The target was an HMA domain-containing protein from Micrococcaceae.

Target sequence: MSAPQVRTELPIVAAETAGCSCCSTPSAKQLSPQAEGTEYSVTGLTCGHCVQTVEKAVTALDGVTSAAVELVAGGTSRLSVSGPHTEASVRDAVAAAGYSLTSR

Starting antibody Fv, numbered sequentially along each chain: VH: QVQLVQSGAEVKKPGASVKVSCKAFGYTSDDYLIHWVRQAPGQGLEWVGWIAWDNGETNYAQKFQGRVTMTRDTSISTAYMELSRLRSDDTAVYYCARPSRGVVGLGIWGQGTMVTVSS VL: DIQMTQSPSSVSASVGDRVTIACRASESIDKFLNWYQQRPGKAPQLLIYAASRLQSGVPSRFSGSGSGTDFTLTINSLQPEDFATYYCQQGFSDTVTFGGGTKLEIK

The two are predicted to dock like this:
């Protein structure tokens, strides 16, 4: 009890035992490193419409504050994403828009 | 720095074909589009199409569909544009161009190839 | 195809003047508008990309603005080397189109 700021709700509070080392199924709930300013690689972009489509799709994700594409038409473009998110959510959004997120 | 060097001037008769080459020097990437743009004497710029360096995918302006074929040979860092069934209004300087790294516009241009079509 | 309309088609100006050139797209192209300078007998050179971003090596007297359908190239304090033809170009759609050009001549 190092912190006297225990919430008024003990619900989920406080003494929730951190079942620390076993993260099987609930790993999706883990606090992924906030991907603040994370850069990804995207392929399949050839024009400004492609850029607009990807930026719109990614910016619509919960937690994302901005998404910017540095276009390399016909090659591997760089997607910068600000705000908390997961790589999986970005990958899904990009794929749904018709493009491909590559590793990194 | 990337430099694009094009083949020399061509004189053709109506009905013939011409194939212009564009060789890249310096560091090239399979990650870029190579565009072809032409300019008739005293006229503005007209986009012909592009070819993707990495996979050879092409996209042609509607006006040239059916008459233009773009190819590339990655082993010699060279792109080609072939225009068939030439007519006098195909007389123009033909440029190849590509983006520079991180820039959406066409930052690198060849010197141009004059193609003259006359009987 | 997206039509690109430049105005004026030509302009006469003196060294030291400020000149603006307009470019209008027939439908929204967002910020995907590029400007080129072409001197007689030379290939075009990129000046501005993404409506307002200066290409490396371009003097700061050049600037671009606009988004959507209406765009402007501004040249402050014209220099002798600025007398050339200027083209806008949209890179938004799969099919690239250029404006008709604006010839800038010395008065």
């Amino acid at each position: 009890m190092s912190a006297p700021q225990v919430r008024t709700e003990l619900p989920i509070v406080a003494a929730e035992t951190a079942g620390c080392s076993c993260c099987s199924t609930p790993s999706a709930k883990q606090l992924s490193p906030q991907a603040e300013g994370t850069e990804y690689s995207v392929t399949g972009l050839t024009c400004g419409h492609c850029v607009q489509t990807v930026e719109k799709a990614v910016t619509a994700l919960d937690g994302v504050t901005s998404a910017a594409v540095e276009l390399v038409a016909g090659g591997t473009s760089r997607l910068s994403v600000s705000g908390p998110h997961t790589e999986a959510s970005v990958r899904d959004a990009v794929a749904a828009a018709g493009y491909s997120l590559t590793s990194r | 720095q990337v430099q694009l060097v094009q083949s020399g001037a061509e004189v053709k008769k109506p009905g013939a074909s011409v194939k212009v080459s564009c060789k890249a020097f310096g560091y090239t990437s399979d990650d870029y589009l190579i565009h072809w743009v032409r300019q008739a004497p005293g006229q503005g710029l007209e986009w012909v199409g592009w070819i993707a360096w990495d996979n050879g995918e092409t996209n042609y302006a509607q006006k040239f569909q059916g008459r233009v074929t773009m190819t590339r040979d990655t082993s010699i860092s060279t792109a080609y544009m072939e225009l068939s069934r030439l007519r006098s209004d195909d007389t123009a300087v033909y440029y190849c161009a590509r983006p520079s790294r991180g820039v959406v516009g066409l930052g690198i241009w060849g010197q141009g190839t004059m193609v003259t079509v006359s009987s | 195809d997206i039509q690109m309309t430049q105005s004026p088609s030509s302009v006469s100006a003196s060294v030291g003047d400020r000149v603006t050139i307009a470019c209008r797209a027939s439908e929204s192209i967002d910020k995907f508008l590029n400007w080129y300078q072409q001197r007689p007998g030379k290939a075009p050179q990129l000046l501005i990309y993404a409506a307002s971003r200066l290409q490396s090596g371009v003097p700061s007297r050049f600037s671009g603005s606009g988004s959507g359908t209406d765009f402007t190239l501004t040249i402050n304090s014209l220099q002798p080397e600025d007398f050339a033809t200027y083209y806008c170009q949209q890179g938004f759609s799969d099919t690239v189109t250029f404006g008709g050009g604006t010839k800038l001549e010395i008065k």

All structures and mutational effects came from computation, and none was measured in the laboratory.

The first variant combined VL F32V and VL F92M. VL Phe32 lay against target Gly48 and Val51, while VL Phe92 covered target Gly48, His49 and Gln52 and formed backbone hydrogen bonds with Gly48 and His49. Predicted binding was far weaker, and the starting design remained the template, the best design so far. No reliable pose emerged, possibly because both aromatic rings had been removed from the target helix.

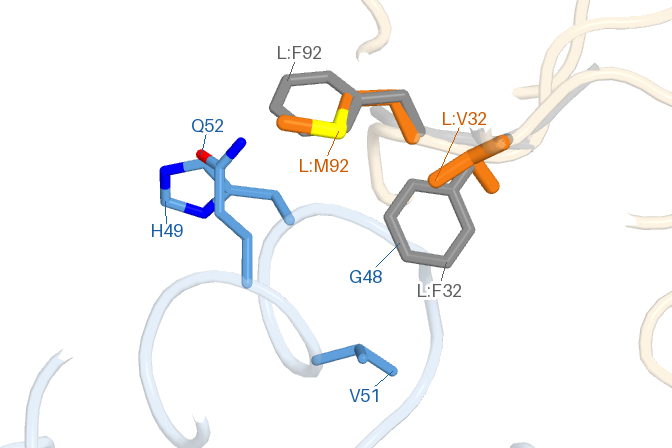
VL F32V and F92M overlaid on the template pose by target Gly48, His49, Val51 and Gln52, with old side chains gray, new ones orange and target residues blue. Each close-up shows one of several predicted models, with close polar atoms joined by dashes; the description keeps to bonds found in a majority of the models.

VH L33Y replaced a CDR-H1 leucine that touched target loop residues Thr46, Ala73 and Gly74 and shared a backbone hydrogen bond with Ala73. The modelled interface deteriorated sharply. The variant could not be placed with confidence; tyrosine may have been too bulky for the space beside these loops.

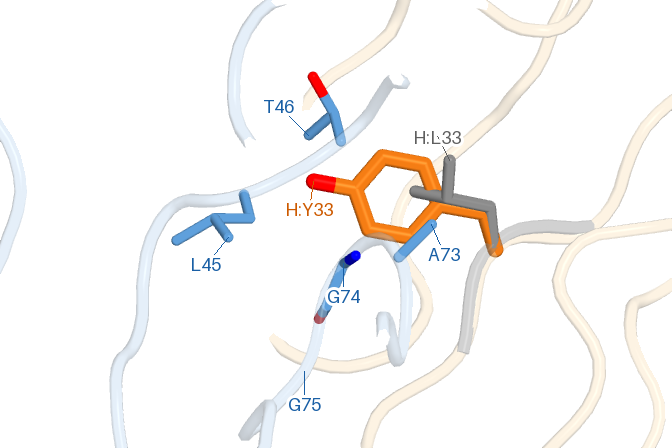
VH L33Y overlaid on the template pose near target Thr46, Ala73 and Gly74.

VH Y32A and VL F92A changed a tyrosine resting on target Val72 and the phenylalanine over target Gly48, His49 and Gln52. The pair gave much weaker predicted binding. The pose was uncertain, plausibly because alanine offered little packing surface, although neither mutation was tested alone.

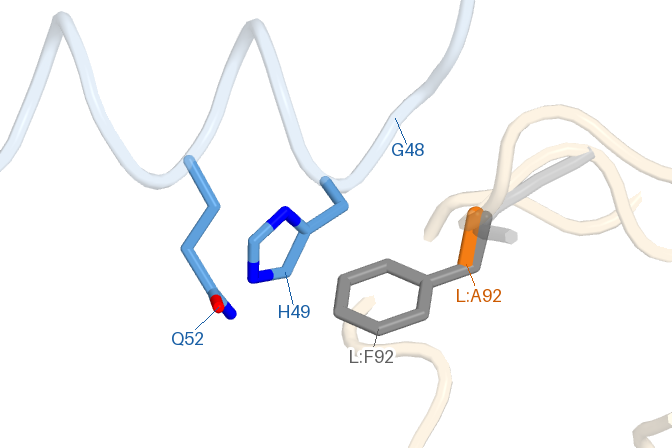
VL F92A overlaid on the template pose by target Gly48, His49 and Gln52.

VL F32L altered only the CDR-L1 residue that met target Gly48 and Val51. Predicted binding weakened greatly, and no dependable pose was found. Hydrophobicity alone therefore seemed insufficient. Glycine leaves a helix backbone exposed, and a flat ring probably covered that surface better than a branched side chain.

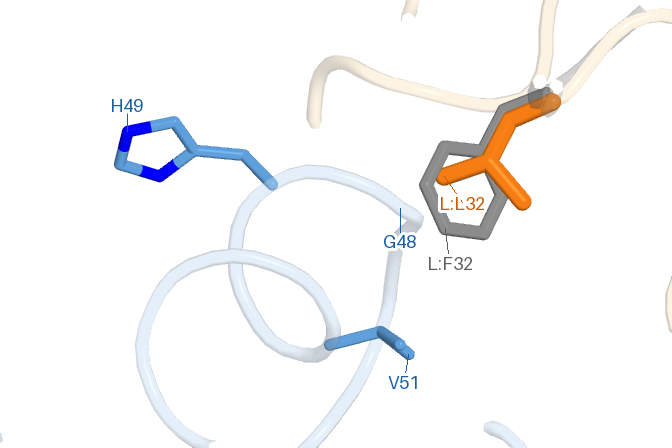
VL F32L overlaid on the template pose near target Gly48, His49 and Val51.

VL F32R and VL F92W exchanged the phenylalanines along the target helix, from Gly48 to Gln52, for a charged side chain and a larger ring. A severe deterioration of the modelled interface followed. New contacts could not be assigned. Losing VL Phe32 may have been enough, so tolerance for tryptophan at VL position 92 remained unknown.

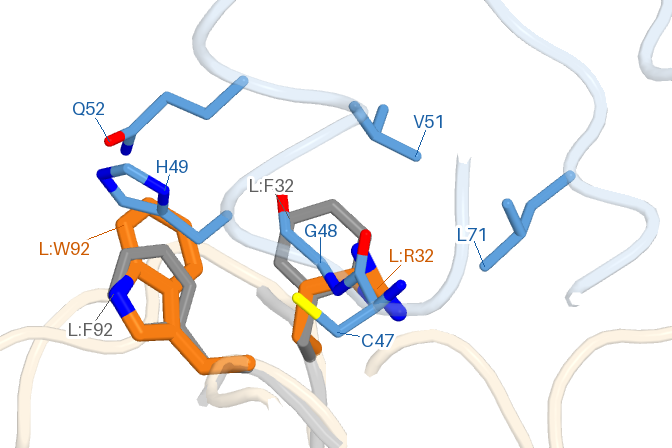
VL F32R and F92W overlaid on the template pose around target Gly48, His49, Val51 and Gln52.

VH V104T changed a CDR-H3 valine in contact with target Leu71. The modelled interface improved, and this variant became the template. VH Thr104 still rested against Leu71. Threonine keeps the branched shape of valine while exchanging a methyl for a hydroxyl, which might suit a partly exposed site, but the contacts did not explain the gain.

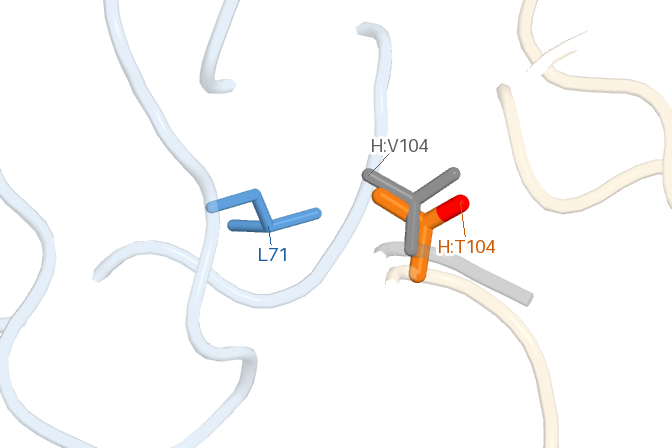
VH V104T beside target Leu71.

VL F32I and VL F92V put β-branched residues in place of the rings covering target Gly48, His49, Val51 and Gln52. Predicted binding fell far below that of the new template. The complex had no reliable pose, consistent with a preference for flat aromatic surfaces at this helix.

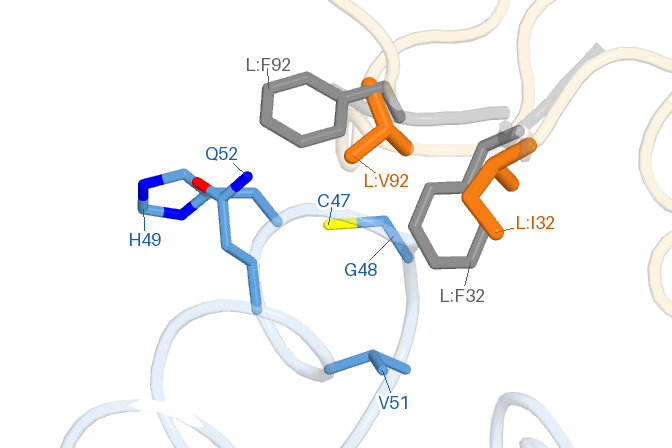
VL F32I and F92V overlaid on the template pose by target Gly48, His49, Val51 and Gln52.

VH D31H was paired with VL F92N. The aspartate had made a backbone hydrogen bond to target Gly75, and the phenylalanine had lain over target Gly48, His49 and Gln52. The modelled interface deteriorated greatly, leaving the contacts uncertain. Since a backbone bond does not strictly require aspartate, loss of the ring seemed the likelier cause.

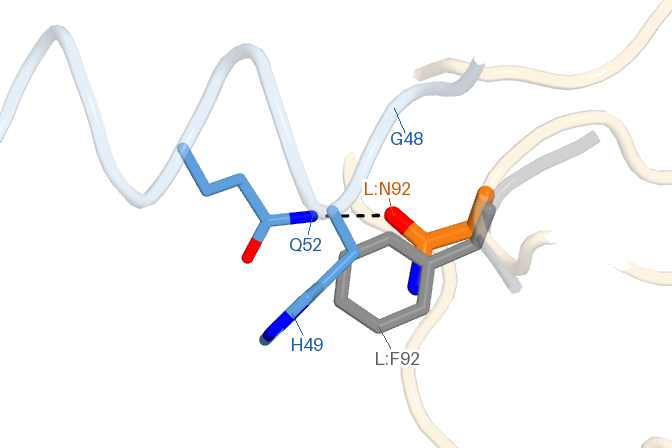
VL F92N with target Gly48, His49 and Gln52.

VH L33K and VL S93I replaced the leucine against target Thr46, Ala73 and Gly74 and a serine that grazed target Cys47. Predicted binding was much weaker. No trustworthy pose was obtained. Burying a lysine charge against uncharged loop residues may have been costly, though the isoleucine could also have contributed.

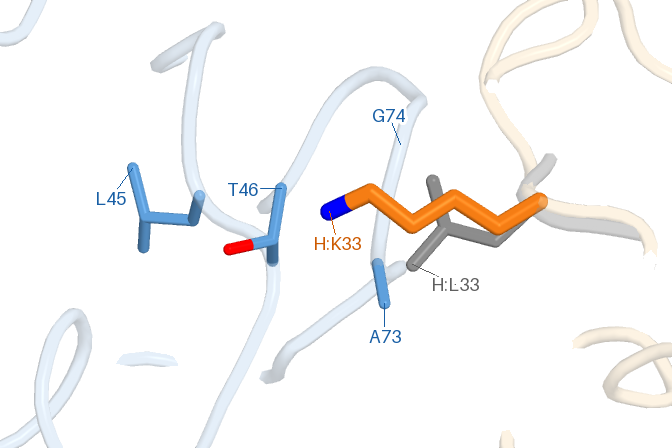
VH L33K overlaid on the template pose near target Leu45, Thr46, Ala73 and Gly74.

VH D31N and VL F32L changed the residue hydrogen-bonded to the backbone of target Gly75 and the ring on target Gly48 and Val51. The result was a far poorer modelled interface, with no dependable placement. VL F32L had done the same alone, so little could be inferred about the asparagine.

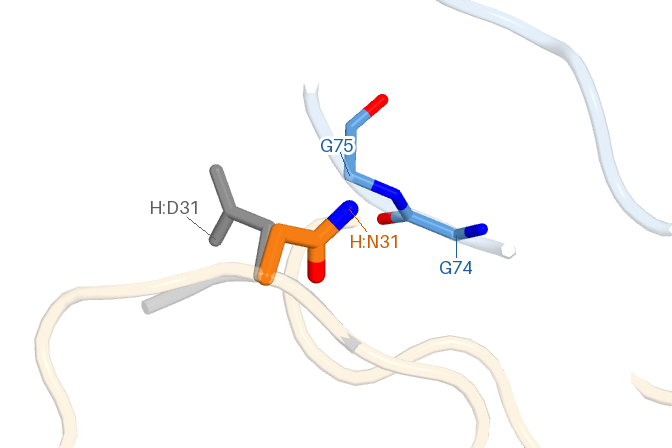
VH D31N overlaid on the template pose beside target Gly74 and Gly75.

VH R101Y replaced an arginine that had been near target Arg78 in the starting design but had no persistent target contact in the template. Predicted binding weakened, and the template was retained. The tyrosine made no lasting contact either, so the contacts offered no explanation.

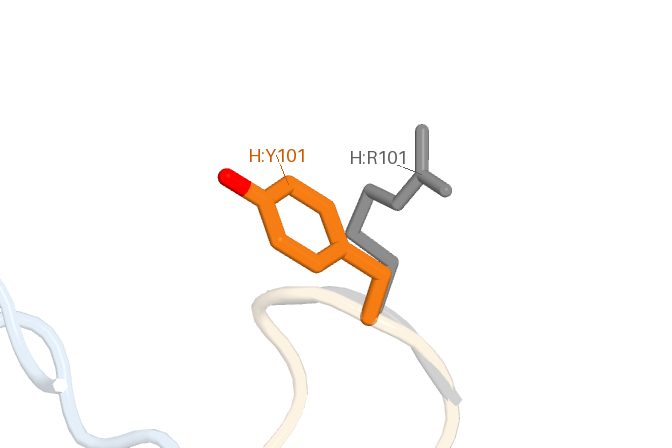
VH R101Y with the template overlaid on the variant's pose and no target residue near enough to draw.

VH G102R and VL G91Y added side chains at two glycines, the former brushing target Glu70 and the latter sharing a backbone hydrogen bond with target Gly48. Predicted binding was stronger, and both mutations entered the template. VL Tyr91 kept the hydrogen bond and gained packing against target Leu71, while VH Arg102 lay near the like-charged target Arg78. The added packing may have outweighed any repulsion, but the individual contributions were not separated.

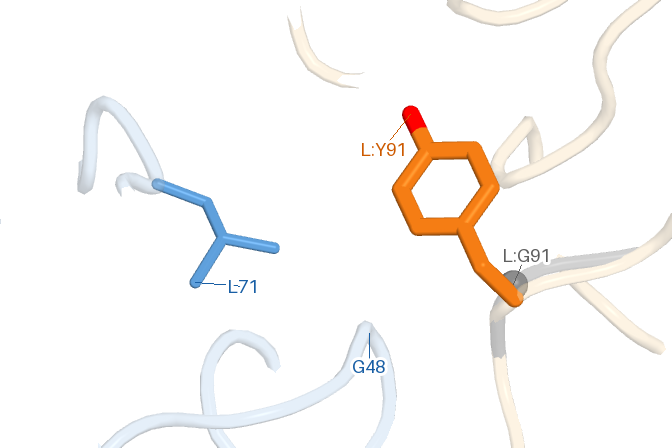
VL G91Y with target Gly48 and Leu71.

VH R101Y was next combined with VL Q55H in CDR-L2; neither original residue touched the target consistently. The modelled interface improved, and both were carried forward. Neither new residue formed a stable contact that would account for this. Because VH R101Y alone had been unfavorable, the difference could have reflected VL His55 or the altered template, which now had a neighboring arginine at VH position 102.

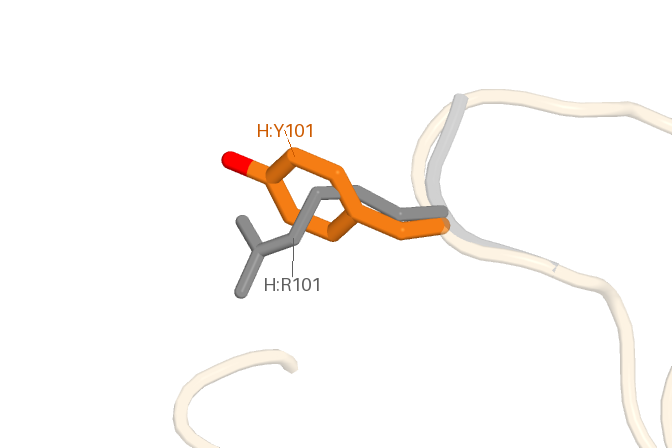
VH R101Y, with no target residue within drawing range.

VH W50D and VL S93L replaced the CDR-H2 tryptophan lying on target Thr46 and the serine at the edge of target Cys47. Predicted binding dropped steeply. The variant had no convincing pose, perhaps because a small, charged aspartate could not replace the broad indole surface. Crowding at VL position 93 was also possible, as with the earlier isoleucine.

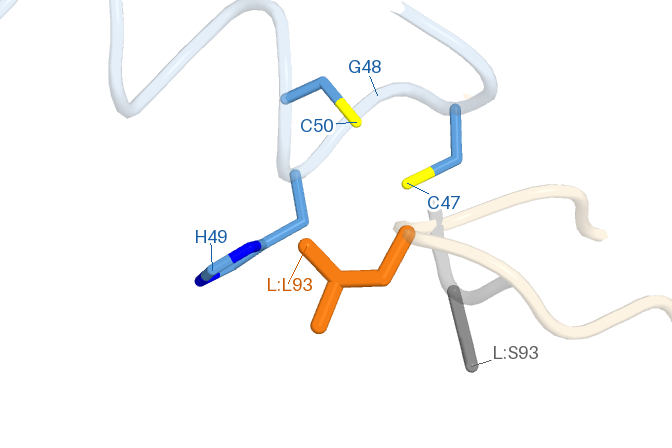
VL S93L overlaid on the template pose near target Cys47, Gly48, His49 and Cys50.

VH L33I and VL F92S changed the leucine that now contacted target Ala73 and Gly74 and the phenylalanine over target Gly48, His49 and Gln52. The modelled interface deteriorated severely, and its geometry was uncertain. Serine presumably could not cover the helix, and the shifted branch of isoleucine may also have fitted the loop poorly.

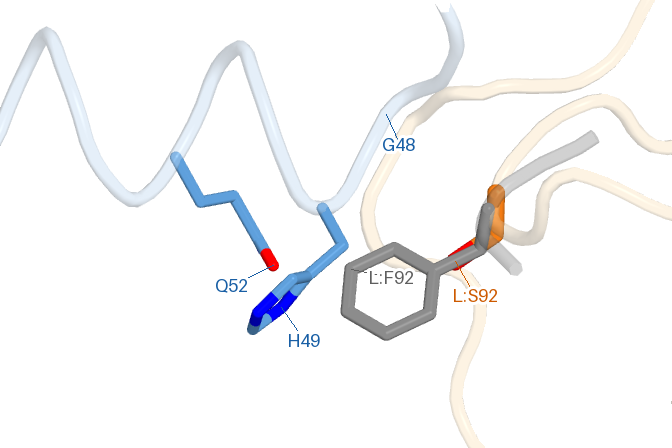
VL F92S beside target Gly48, His49 and Gln52.

VH Y32N and VL D30R altered residues with only glancing contacts, the tyrosine with target Ala73 and Gly74 and the aspartate with target Gln52. Predicted binding was weaker, and neither was kept. VH Asn32 gained a backbone hydrogen bond to target Gly74, and VL Arg30 a salt bridge to target Glu55. However, the pose shifted and VL Asp94 lost its hydrogen bond to target Thr46, suggesting that the rearrangement cost more than the new polar contacts supplied.

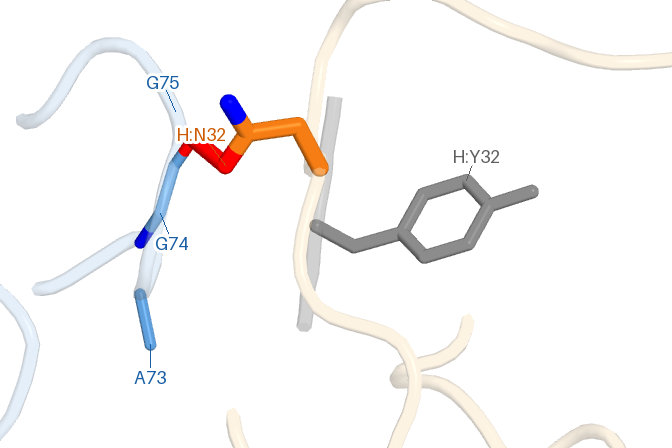
VH Y32N with target Ala73, Gly74 and Gly75.

VH G107A and VL D94P replaced a glycine with no persistent target contact and the aspartate hydrogen-bonded to target Thr46. The modelled interface improved, and both were retained. VL Pro94 exchanged that bond for packing against target Cys47, while VH Ala107 made no stable contact. Both mutations restrict backbone freedom, so either may have helped by steadying its loop.

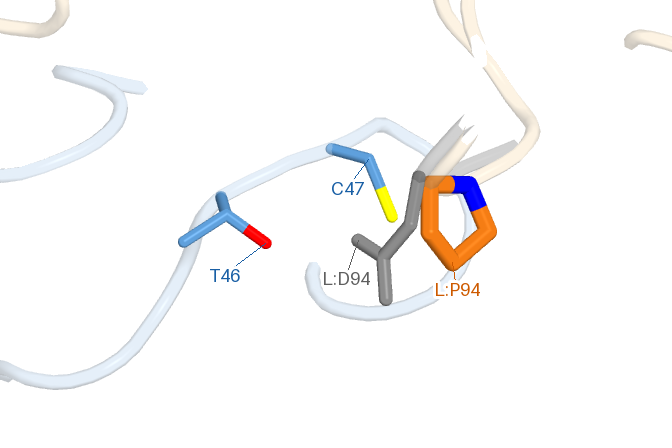
VL D94P beside target Thr46 and Cys47.

This variant was the best overall, with a confidently modelled interface and far stronger predicted binding than the starting design. It carried VH R101Y, G102R, V104T and G107A, together with VL Q55H, G91Y and D94P. In this complex VH Arg102 formed a salt bridge with target Glu70 while remaining near target Arg78.

Final sequence: VH: QVQLVQSGAEVKKPGASVKVSCKAFGYTSDDYLIHWVRQAPGQGLEWVGWIAWDNGETNYAQKFQGRVTMTRDTSISTAYMELSRLRSDDTAVYYCARPSYRVTGLAIWGQGTMVTVSS VL: DIQMTQSPSSVSASVGDRVTIACRASESIDKFLNWYQQRPGKAPQLLIYAASRLHSGVPSRFSGSGSGTDFTLTINSLQPEDFATYYCQQYFSPTVTFGGGTKLEIK

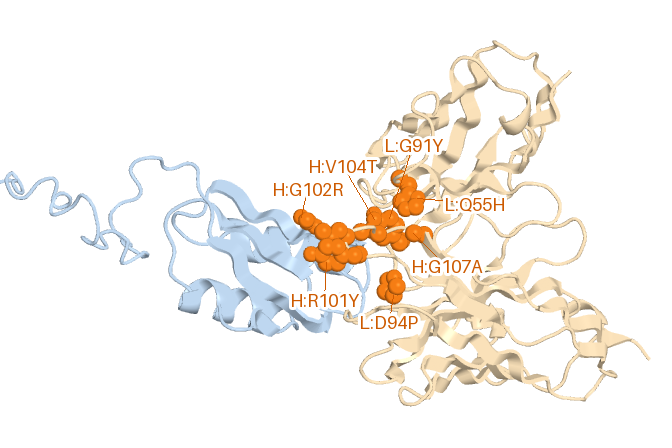
The whole final complex, with the target pale blue, the binder pale orange and side chains that differ from the start as orange spheres.

The predictions favored a binder that covered the target helix from Gly48 to Gln52 with phenylalanines at VL positions 32 and 92, supported by backbone hydrogen bonds from VL positions 91 and 92. The evidence was most direct for VL Phe32, since VL Phe92 was only changed alongside other residues. On the target loops, they favored VH Leu33 against Ala73 and Gly74, VH Trp50 against Thr46, and a small threonine at VH position 104 against Leu71. An aromatic VL Tyr91 on target Leu71, a rigid VL Pro94 on target Cys47 and a positive VH Arg102 by target Glu70 completed the interface, although each arrived with a second mutation.

The modelled results argued against aliphatic or charged replacements for VL Phe32 and against tyrosine at VH position 33. Every paired mutation that removed VL Phe92, VH Leu33 or VH Trp50 was also strongly disfavored, and new polar contacts at the rim did not help when the pose shifted with them. Stronger predicted binding came from preserving these aromatic and leucine contacts while adjusting the positions around them.